# Mutating a minibinder against a serine hydrolase

The target is a serine hydrolase from Actinomycetota: MSVDDEEGWRQLPMMLESDGSEWSIAITSTASDGTDLRRVSLHHNASTVLSTASVGKLVLLAEVAHGICDGGIDPTERLVRTSAEAVSDSGIWQYLDANALTIHDAAVLVSATSDNLATNVLLRRIGLDRLTTTTARLGLGTIELHDYVRDHRGPSDPSRLSSGSAVDLSRLFARIGSGALGSPEESRMLSGWLALNTDLSMVASAFDLDPLAHTGPSTGVSLINKTGTDDGVRADCGLVSRDSGQVAYAAIANWEPANADERAAVMRDMRAIGVLVRHLSDQLESGRHS

The starting binder is: MGLEVDIVDGKGTRIRIILEEEDGLIKVTITKDDDGDIEETTDRFKKDDVTIEFDDDDDDDEDKLLLALLIALKFLKKLVNVDVKVYLKE

The two are predicted to dock like this:
Amino acid sequence: MSVDDEEGWRQLPMMLESDGSEWSIAITSTASDGTDLRRVSLHHNASTVLSTASVGKLVLLAEVAHGICDGGIDPTERLVRTSAEAVSDSGIWQYLDANALTIHDAAVLVSATSDNLATNVLLRRIGLDRLTTTTARLGLGTIELHDYVRDHRGPSDPSRLSSGSAVDLSRLFARIGSGALGSPEESRMLSGWLALNTDLSMVASAFDLDPLAHTGPSTGVSLINKTGTDDGVRADCGLVSRDSGQVAYAAIANWEPANADERAAVMRDMRAIGVLVRHLSDQLESGRHS
Amino acid sequence: MGLEVDIVDGKGTRIRIILEEEDGLIKVTITKDDDGDIEETTDRFKKDDVTIEFDDDDDDDEDKLLLALLIALKFLKKLVNVDVKVYLKE
């Protein structure tokens, strides 16, 4: 088969179709054989800070995991939702009969469905201002959650929900994978929650996993991620883990929402980036496999 | 802006590829650092003047990954049989 027959590869990052978008991309493949580390790092505007929509909920999840692990938060504590946290769009808690969920269950909903109601209820419990301390403590760099989730943002509200650079987001996921985001227990808790994500539509789509059932041992691929979706924003950051190493990635695109065709181009480019991530992860199996 | 690929292979050799758009051209800088022995090349191409082919040399899978990614972006020569190619025509 000639090199010319593989059409998906013509769309690697420098050939992105989404010309109307600003991108930040970082991918790092790291072999984990101990004394003979190999590393491949691909960066495109990776230090550029962009709007990340729901990706910033990672800061909240990290603080909840920390509080559970250090004993300051009881994961079985039940949180009652009120009309003050009501918000539309992503998530399923707004459609459940249950008026209260445990902190653990709310964190699961945030991780699995980017649940906006669960996000706001956890933010009421934790405190938005606490998350500035979280970012400093964990060295999260440019990653910030600026506000509660709102249906409408007025002039006195922060202009965007969250922001970050791809290099900082991919590093966050690499640290989760190595047990180095906070304590090893915190990293494992975060990994377990993020494995439940049902939104595999962007970079993760290249792995062809069942979005509703990809955590079982029969999948053959260990993937965790968090996505962000808003008018003019698409973001996917995550980690693919193999026996001999890992691939951490982040891809963030921002564009003018009025450009309706740009979303489709961005989504095609997200999958193209995913094909690259998949190929890098496949190379981590070639020398060792169980 | 551009694309940066940075590879450290199993022997500790560092290879860095930087693609940038500069004045309507694609500038490619390749740096190889082999235990302090540094080689660097810079070339410039029109976006539609560059076609890269990869060639198969199939036995050293970790070294092949690093070499394939090093040369995947344009100018290093042939690629072993991997499903990665760069097409800069356009």

All structures and effects described here come from computation, not from experiment.

## V5I + Y87F

What follows from two conservative swaps in the binder's strands?

They are predicted to be harmless, and the starting design remains the baseline for comparison. The pose shifts, but I5 rests against target L42 as valine does. F87, lacking tyrosine's hydroxyl, loses an apparently dispensable contact with target R10.

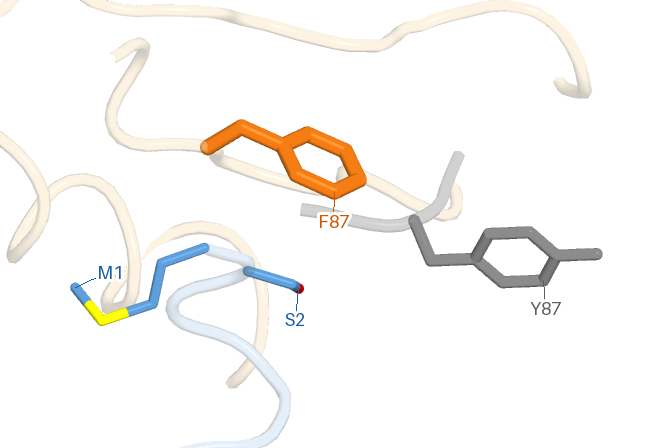
Y87F near target M1 and S2, with the old binder laid onto the new pose (old side chain gray, new orange, target blue). The close-ups each come from a single predicted structure, whose polar contacts are dashed; some don't hold up in repeat predictions, and the text doesn't count them.

## G2R + D9I + K85V + Y87R

How does rearranging charges on the first and sixth strands play out?

The modelled interaction hardly changes, so the baseline stays. R2 loses glycine's backbone hydrogen bond to target H44, and R87 leaves target R10. In the shifted pose, binder K74 and L79 meet target W9 and L16 respectively, perhaps compensating.

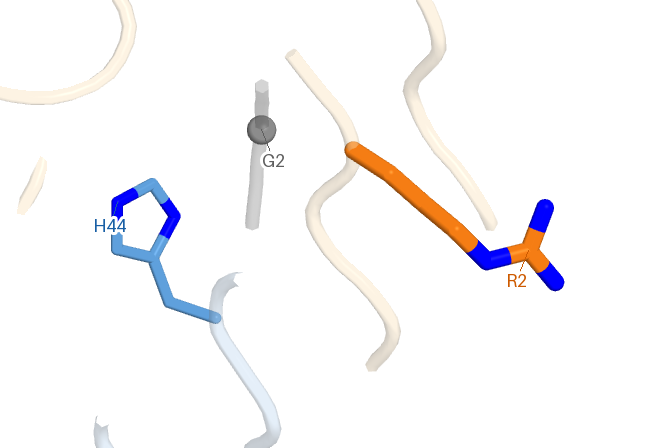
G2R beside target H44.

## E4P + V8G + L66M + L88I

What if proline and glycine enter the first strand, alongside two leucine swaps?

The variant is predicted to be harmful and is dropped, with no reliable pose found. In the baseline, E4 and V8 pair with the backbones of target H43 and R39. Proline lacks an amide hydrogen and glycine loosens strands, so this pairing plausibly suffers.

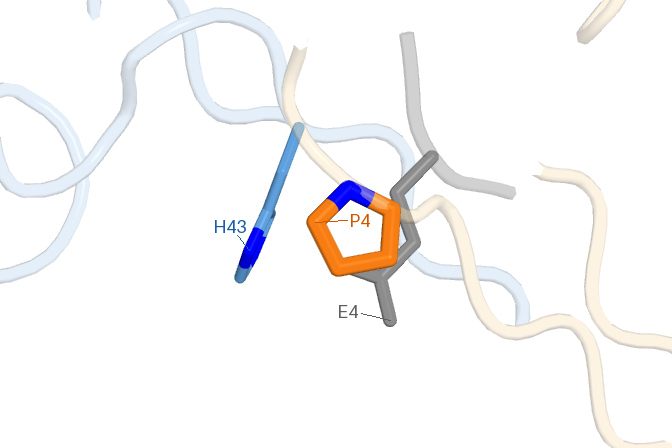
E4P near target H43, with the variant laid onto the baseline pose.

## D43N + A68I

What comes of neutralizing a strand aspartate and enlarging a helix alanine?

The modelled interaction gets stronger, making this the new baseline. The pose shifts, and I68 grazes target V40, L280 and Q283, where alanine has no lasting contact. Binder position 43 stays off the interface, so added hydrophobic bulk is the likelier, though unisolated, cause.

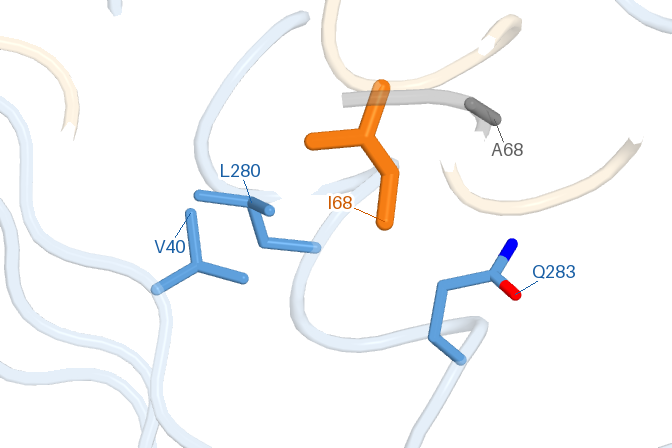
A68I with target V40, L280 and Q283.

## I71Q + F75L

How does the helix fare with one residue more polar and another smaller?

The pair is predicted to be harmless but is not kept. Q71 retains target H279 and loses L276, while L75 retains target I273 and L276 and loses I25. New packing of binder L79 against target W23 may offset the losses.

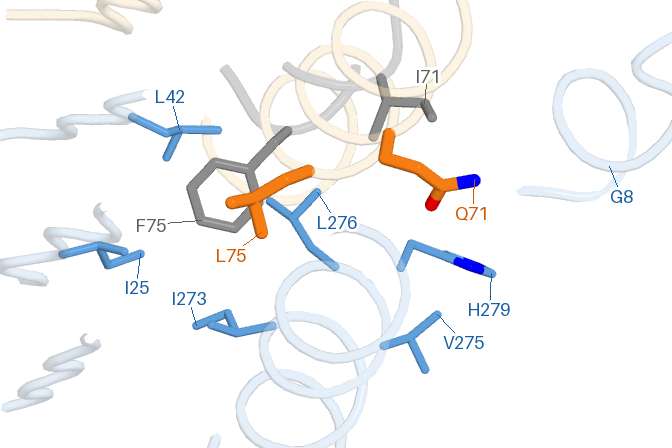
I71Q + F75L among target residues including I25, I273, L276 and H279.

## E4G + K74I + F75W + K78E

What do a strand glycine and three helix mutations do together?

They are predicted to be very harmful and are discarded, yielding no dependable pose. Baseline K78 forms a salt bridge with target D269, which glutamate would probably repel. Tryptophan may crowd target I25, I273 and L276, and glycine may loosen the pairing with target H43, but no single cause is isolated.

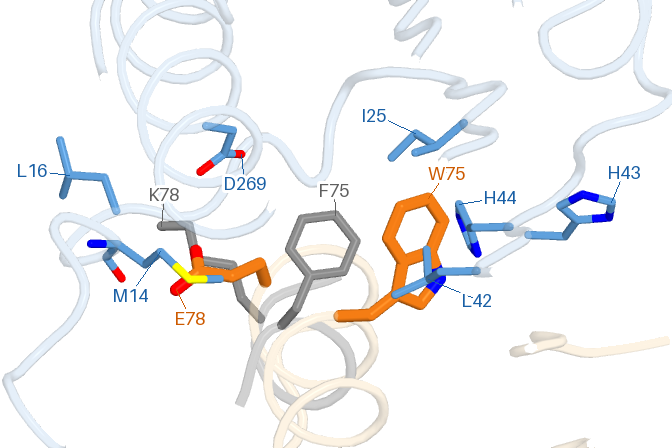
F75W + K78E laid onto the baseline pose, near target M14, L16, I25 and D269.

## E4V + L67I

What is the effect of β-branched residues at these strand and helix positions?

The modelled interaction gets weaker, and the baseline stands. V4 still pairs with target H43, but I67 loses leucine's contact with target W9. The shifted pose adds backbone pairing with target R38, yet costs binder D6 its salt bridge to target R39 and binder I71 its contact with target H279.

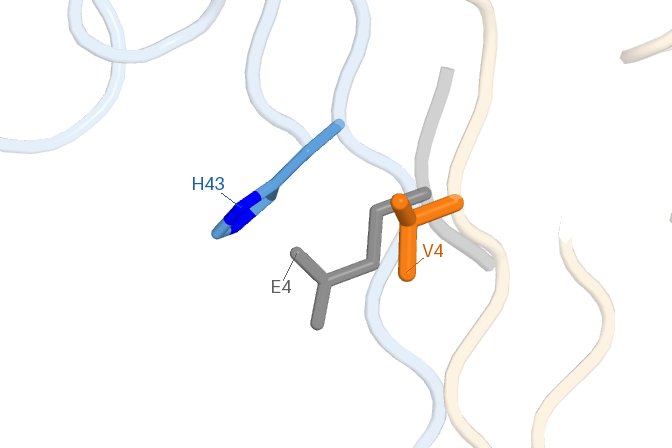
E4V opposite target H43.

## L67E + L76F

What happens when two helix leucines become glutamate and phenylalanine?

This is predicted to be helpful, and both mutations join the baseline. E67 trades packing against target W9 for a hydrogen bond to Q283, a suitable partner for a carboxylate. F76 reaches target I25 and H44, which leucine does not. Binder K64 also gains a salt bridge to target D36, and binder V8 pairs with target R38, so the credit may be shared.

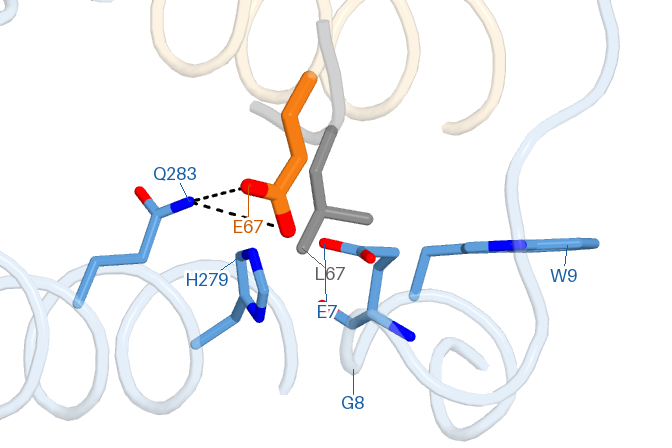
L67E near target W9, H279 and Q283.

## K74M + K78L

How do hydrophobic replacements for two helix lysines compare?

The modelled interaction weakens, so the lysines stay. Binder position 74 moves from target W9 to L12, while L78 lies against target M14 and A272 and bonds to the L16 backbone. Binder A72 loses target L42. With gains as well as losses, the contacts do not clearly explain the result.

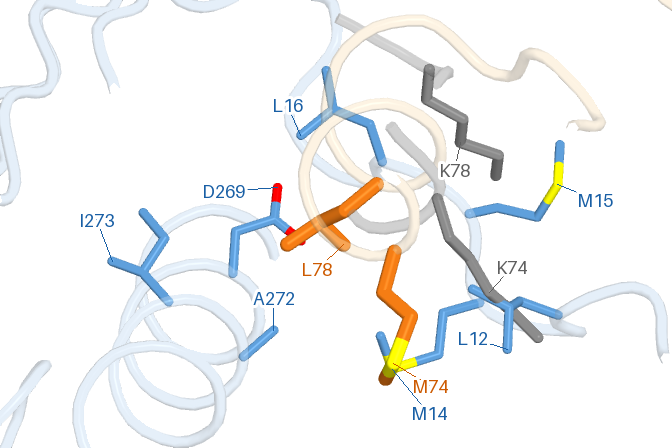
K74M + K78L with target L12, M14, L16 and A272.

## M1S + G10K

What do mutations in the loops flanking the first strand bring?

The modelled interaction gets much stronger, and this variant becomes the baseline. S1 replaces methionine's packing against target N45 with a backbone hydrogen bond. K10 keeps the backbone pairing with target D36, now packs against it, and adds a backbone hydrogen bond to target R38. Both strand ends may thus be better secured. Binder F75 and F76 also gain contacts with target L16.

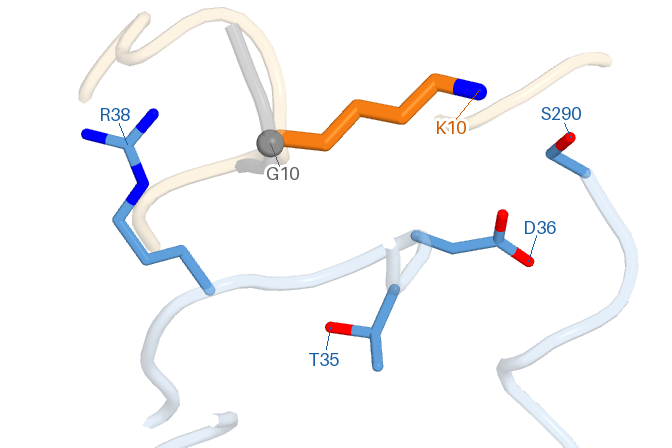
G10K beside target T35, D36 and R38.

## L3S + I71V

What results from shortening a strand leucine and a helix isoleucine?

The modelled interaction gets much weaker, and the variant is set aside. S3 gains a hydrogen bond to target H44, and V71 still touches target H279. However, the pose shifts, and binder I7 loses target L37 while binder V8 unpairs from target R38, suggesting that this end of the strand loosens.

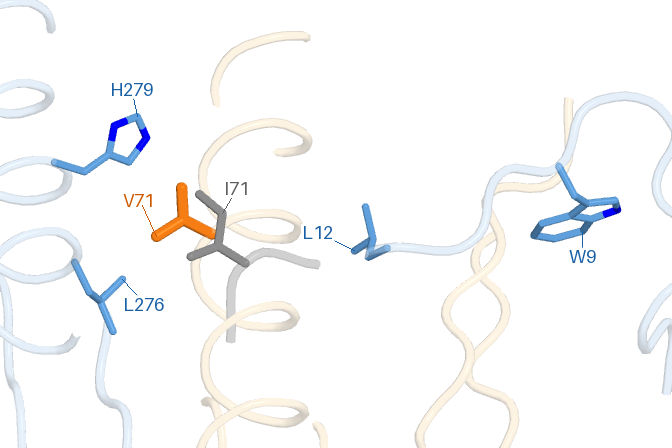
I71V among target W9, L12, L276 and H279.

## L3S + V8E + I17V + V80M

How does L3S fare in different company?

This combination is predicted to be helpful and is carried forward. S3 again bonds to target H44. E8 preserves valine's backbone pairing with target R38 and R39 and adds a salt bridge to R38, a plausible source of the gain. V17 is off the interface, and M80 only brushes target H44. Since S3 is tolerated here, the previous loss probably involves I71V.

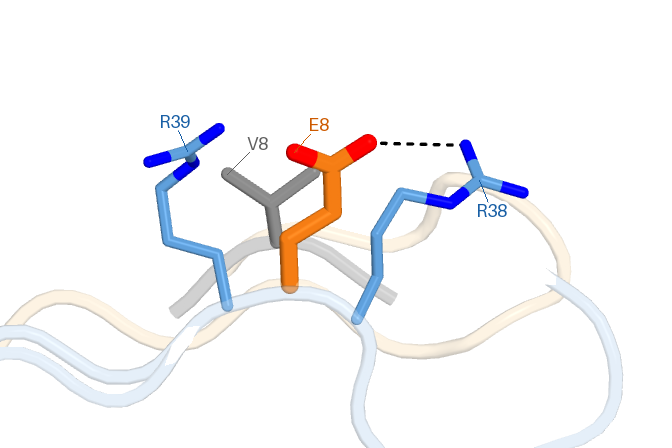
V8E with target R38 and R39.

## G2S + L25M

Does serine in the first strand, with methionine in the third, matter?

The modelled interaction stays level, leaving the baseline in place. S2 makes the same backbone bonds to target N45 as glycine, and M25 has no stable target contact. Binder L70 loses target W9 at no evident cost.

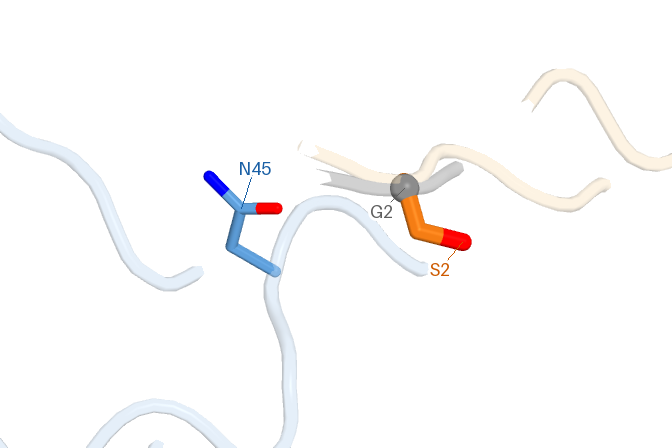
G2S beside target N45.

## G2S + T31V

What if G2S comes with a third-strand valine instead?

The pair is predicted to be harmless and is not adopted. The bonds to target N45 persist, and V31 is off the interface. Binder D6 gains a salt bridge to target R39, while binder E67 loses a hydrogen bond to target H279.

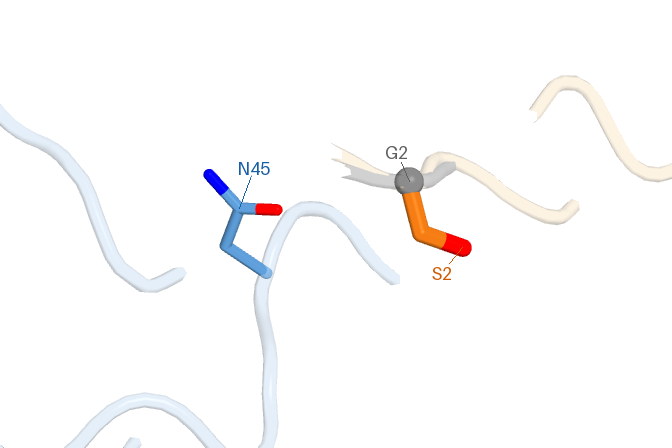
G2S with target N45.

## G2S + D49S

And what if G2S accompanies the removal of a loop charge?

Again the modelled interaction is about the same, and the baseline holds. S49, like aspartate, does not engage the target, and binder E67 loses target H279. The bonds to target N45 use the binder's backbone, which may be why glycine and serine both serve.

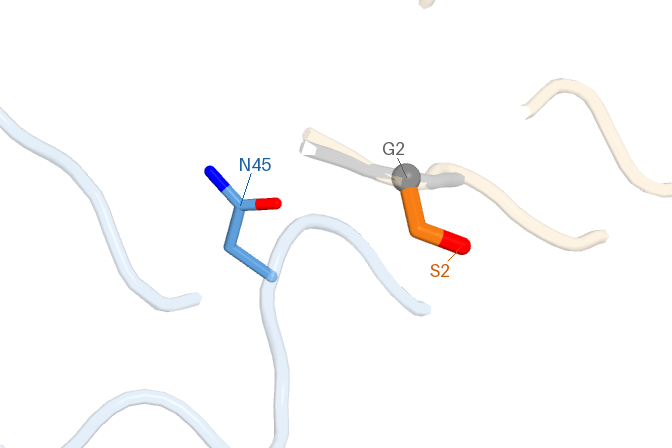
G2S next to target N45.

## L70V + F76T

How do two smaller, β-branched helix residues perform?

They are predicted to be harmful, and neither is kept. V70 retains target W9 but loses V3, and T76 gives up phenylalanine's contact with target L42. Binder I71 and A72 also lose target L12 and L42 respectively, pointing to thinner hydrophobic packing.

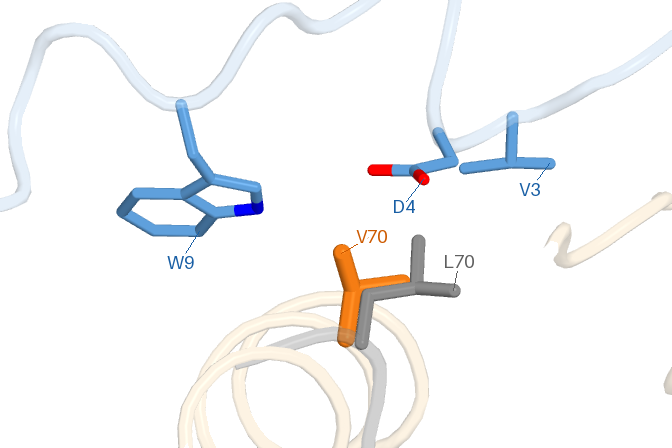
L70V near target V3, D4 and W9.

## F54L + D83N

What do these mutations in the fifth and sixth strands change?

They are predicted to be harmless, and the baseline is unchanged. Neither position contacts the target steadily, before or after. Binder F75 exchanges target L16 for M15, which binder L79 also meets.

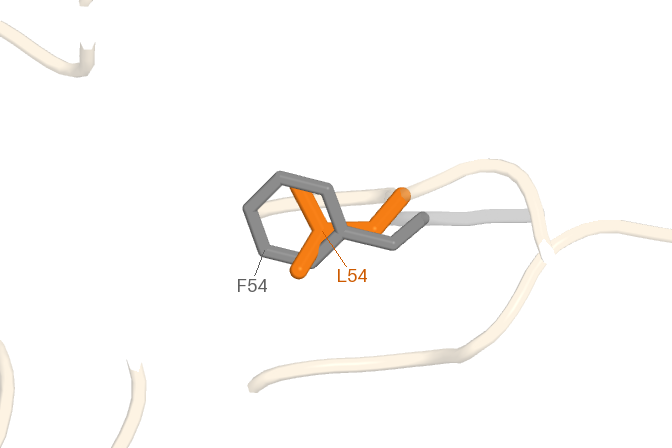
F54L, with no target residue close enough to be drawn.

## The final design

The best design is the variant made by L3S + V8E + I17V + V80M, which also carries D43N + A68I, L67E + L76F and M1S + G10K. Its modelled interaction is much stronger than the starting binder's, and its interface is confidently predicted.

Its sequence is: SGSEVDIEDKKGTRIRVILEEEDGLIKVTITKDDDGDIEETTNRFKKDDVTIEFDDDDDDDEDKLLEILLIALKFFKKLMNVDVKVYLKE

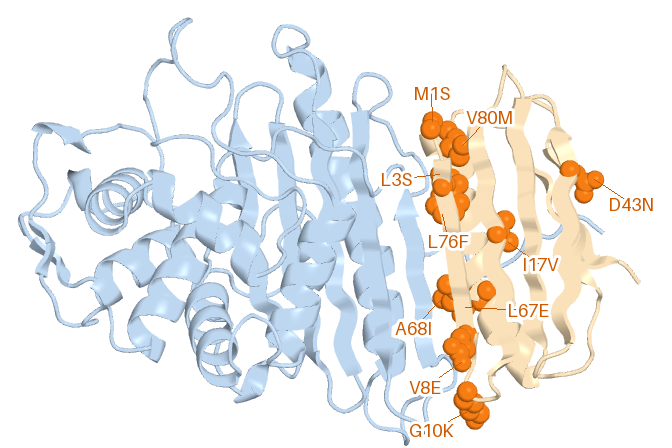
The final complex, with the target pale blue, the binder pale orange and side chains that differ from the start as orange spheres.

## What this target wants

The predictions favor a first strand and adjoining loop whose backbone, at binder positions 2, 4, 6, 8 and 10, pairs along target D36 to N45. Complementary charges suit this edge, with binder E8 facing target R38 and binder K10 and K64 facing target D36. Binder V86 and L88 add backbone pairing with the target's N-terminus.

On the helix, they favor sizeable hydrophobic residues at positions 68, 70, 75, 76 and 79, covering target W9, L16, V40, L42 and L276. Binder position 71 accepts isoleucine or glutamine, glutamate at 67 finds polar partners, and lysines suit 74 and 78.

They disfavor proline or glycine in the middle of the first strand, small β-branched residues at 70, 71 and 76, and replacing both K74 and K78. Each warning rests on combined mutations, so individual blame remains an inference.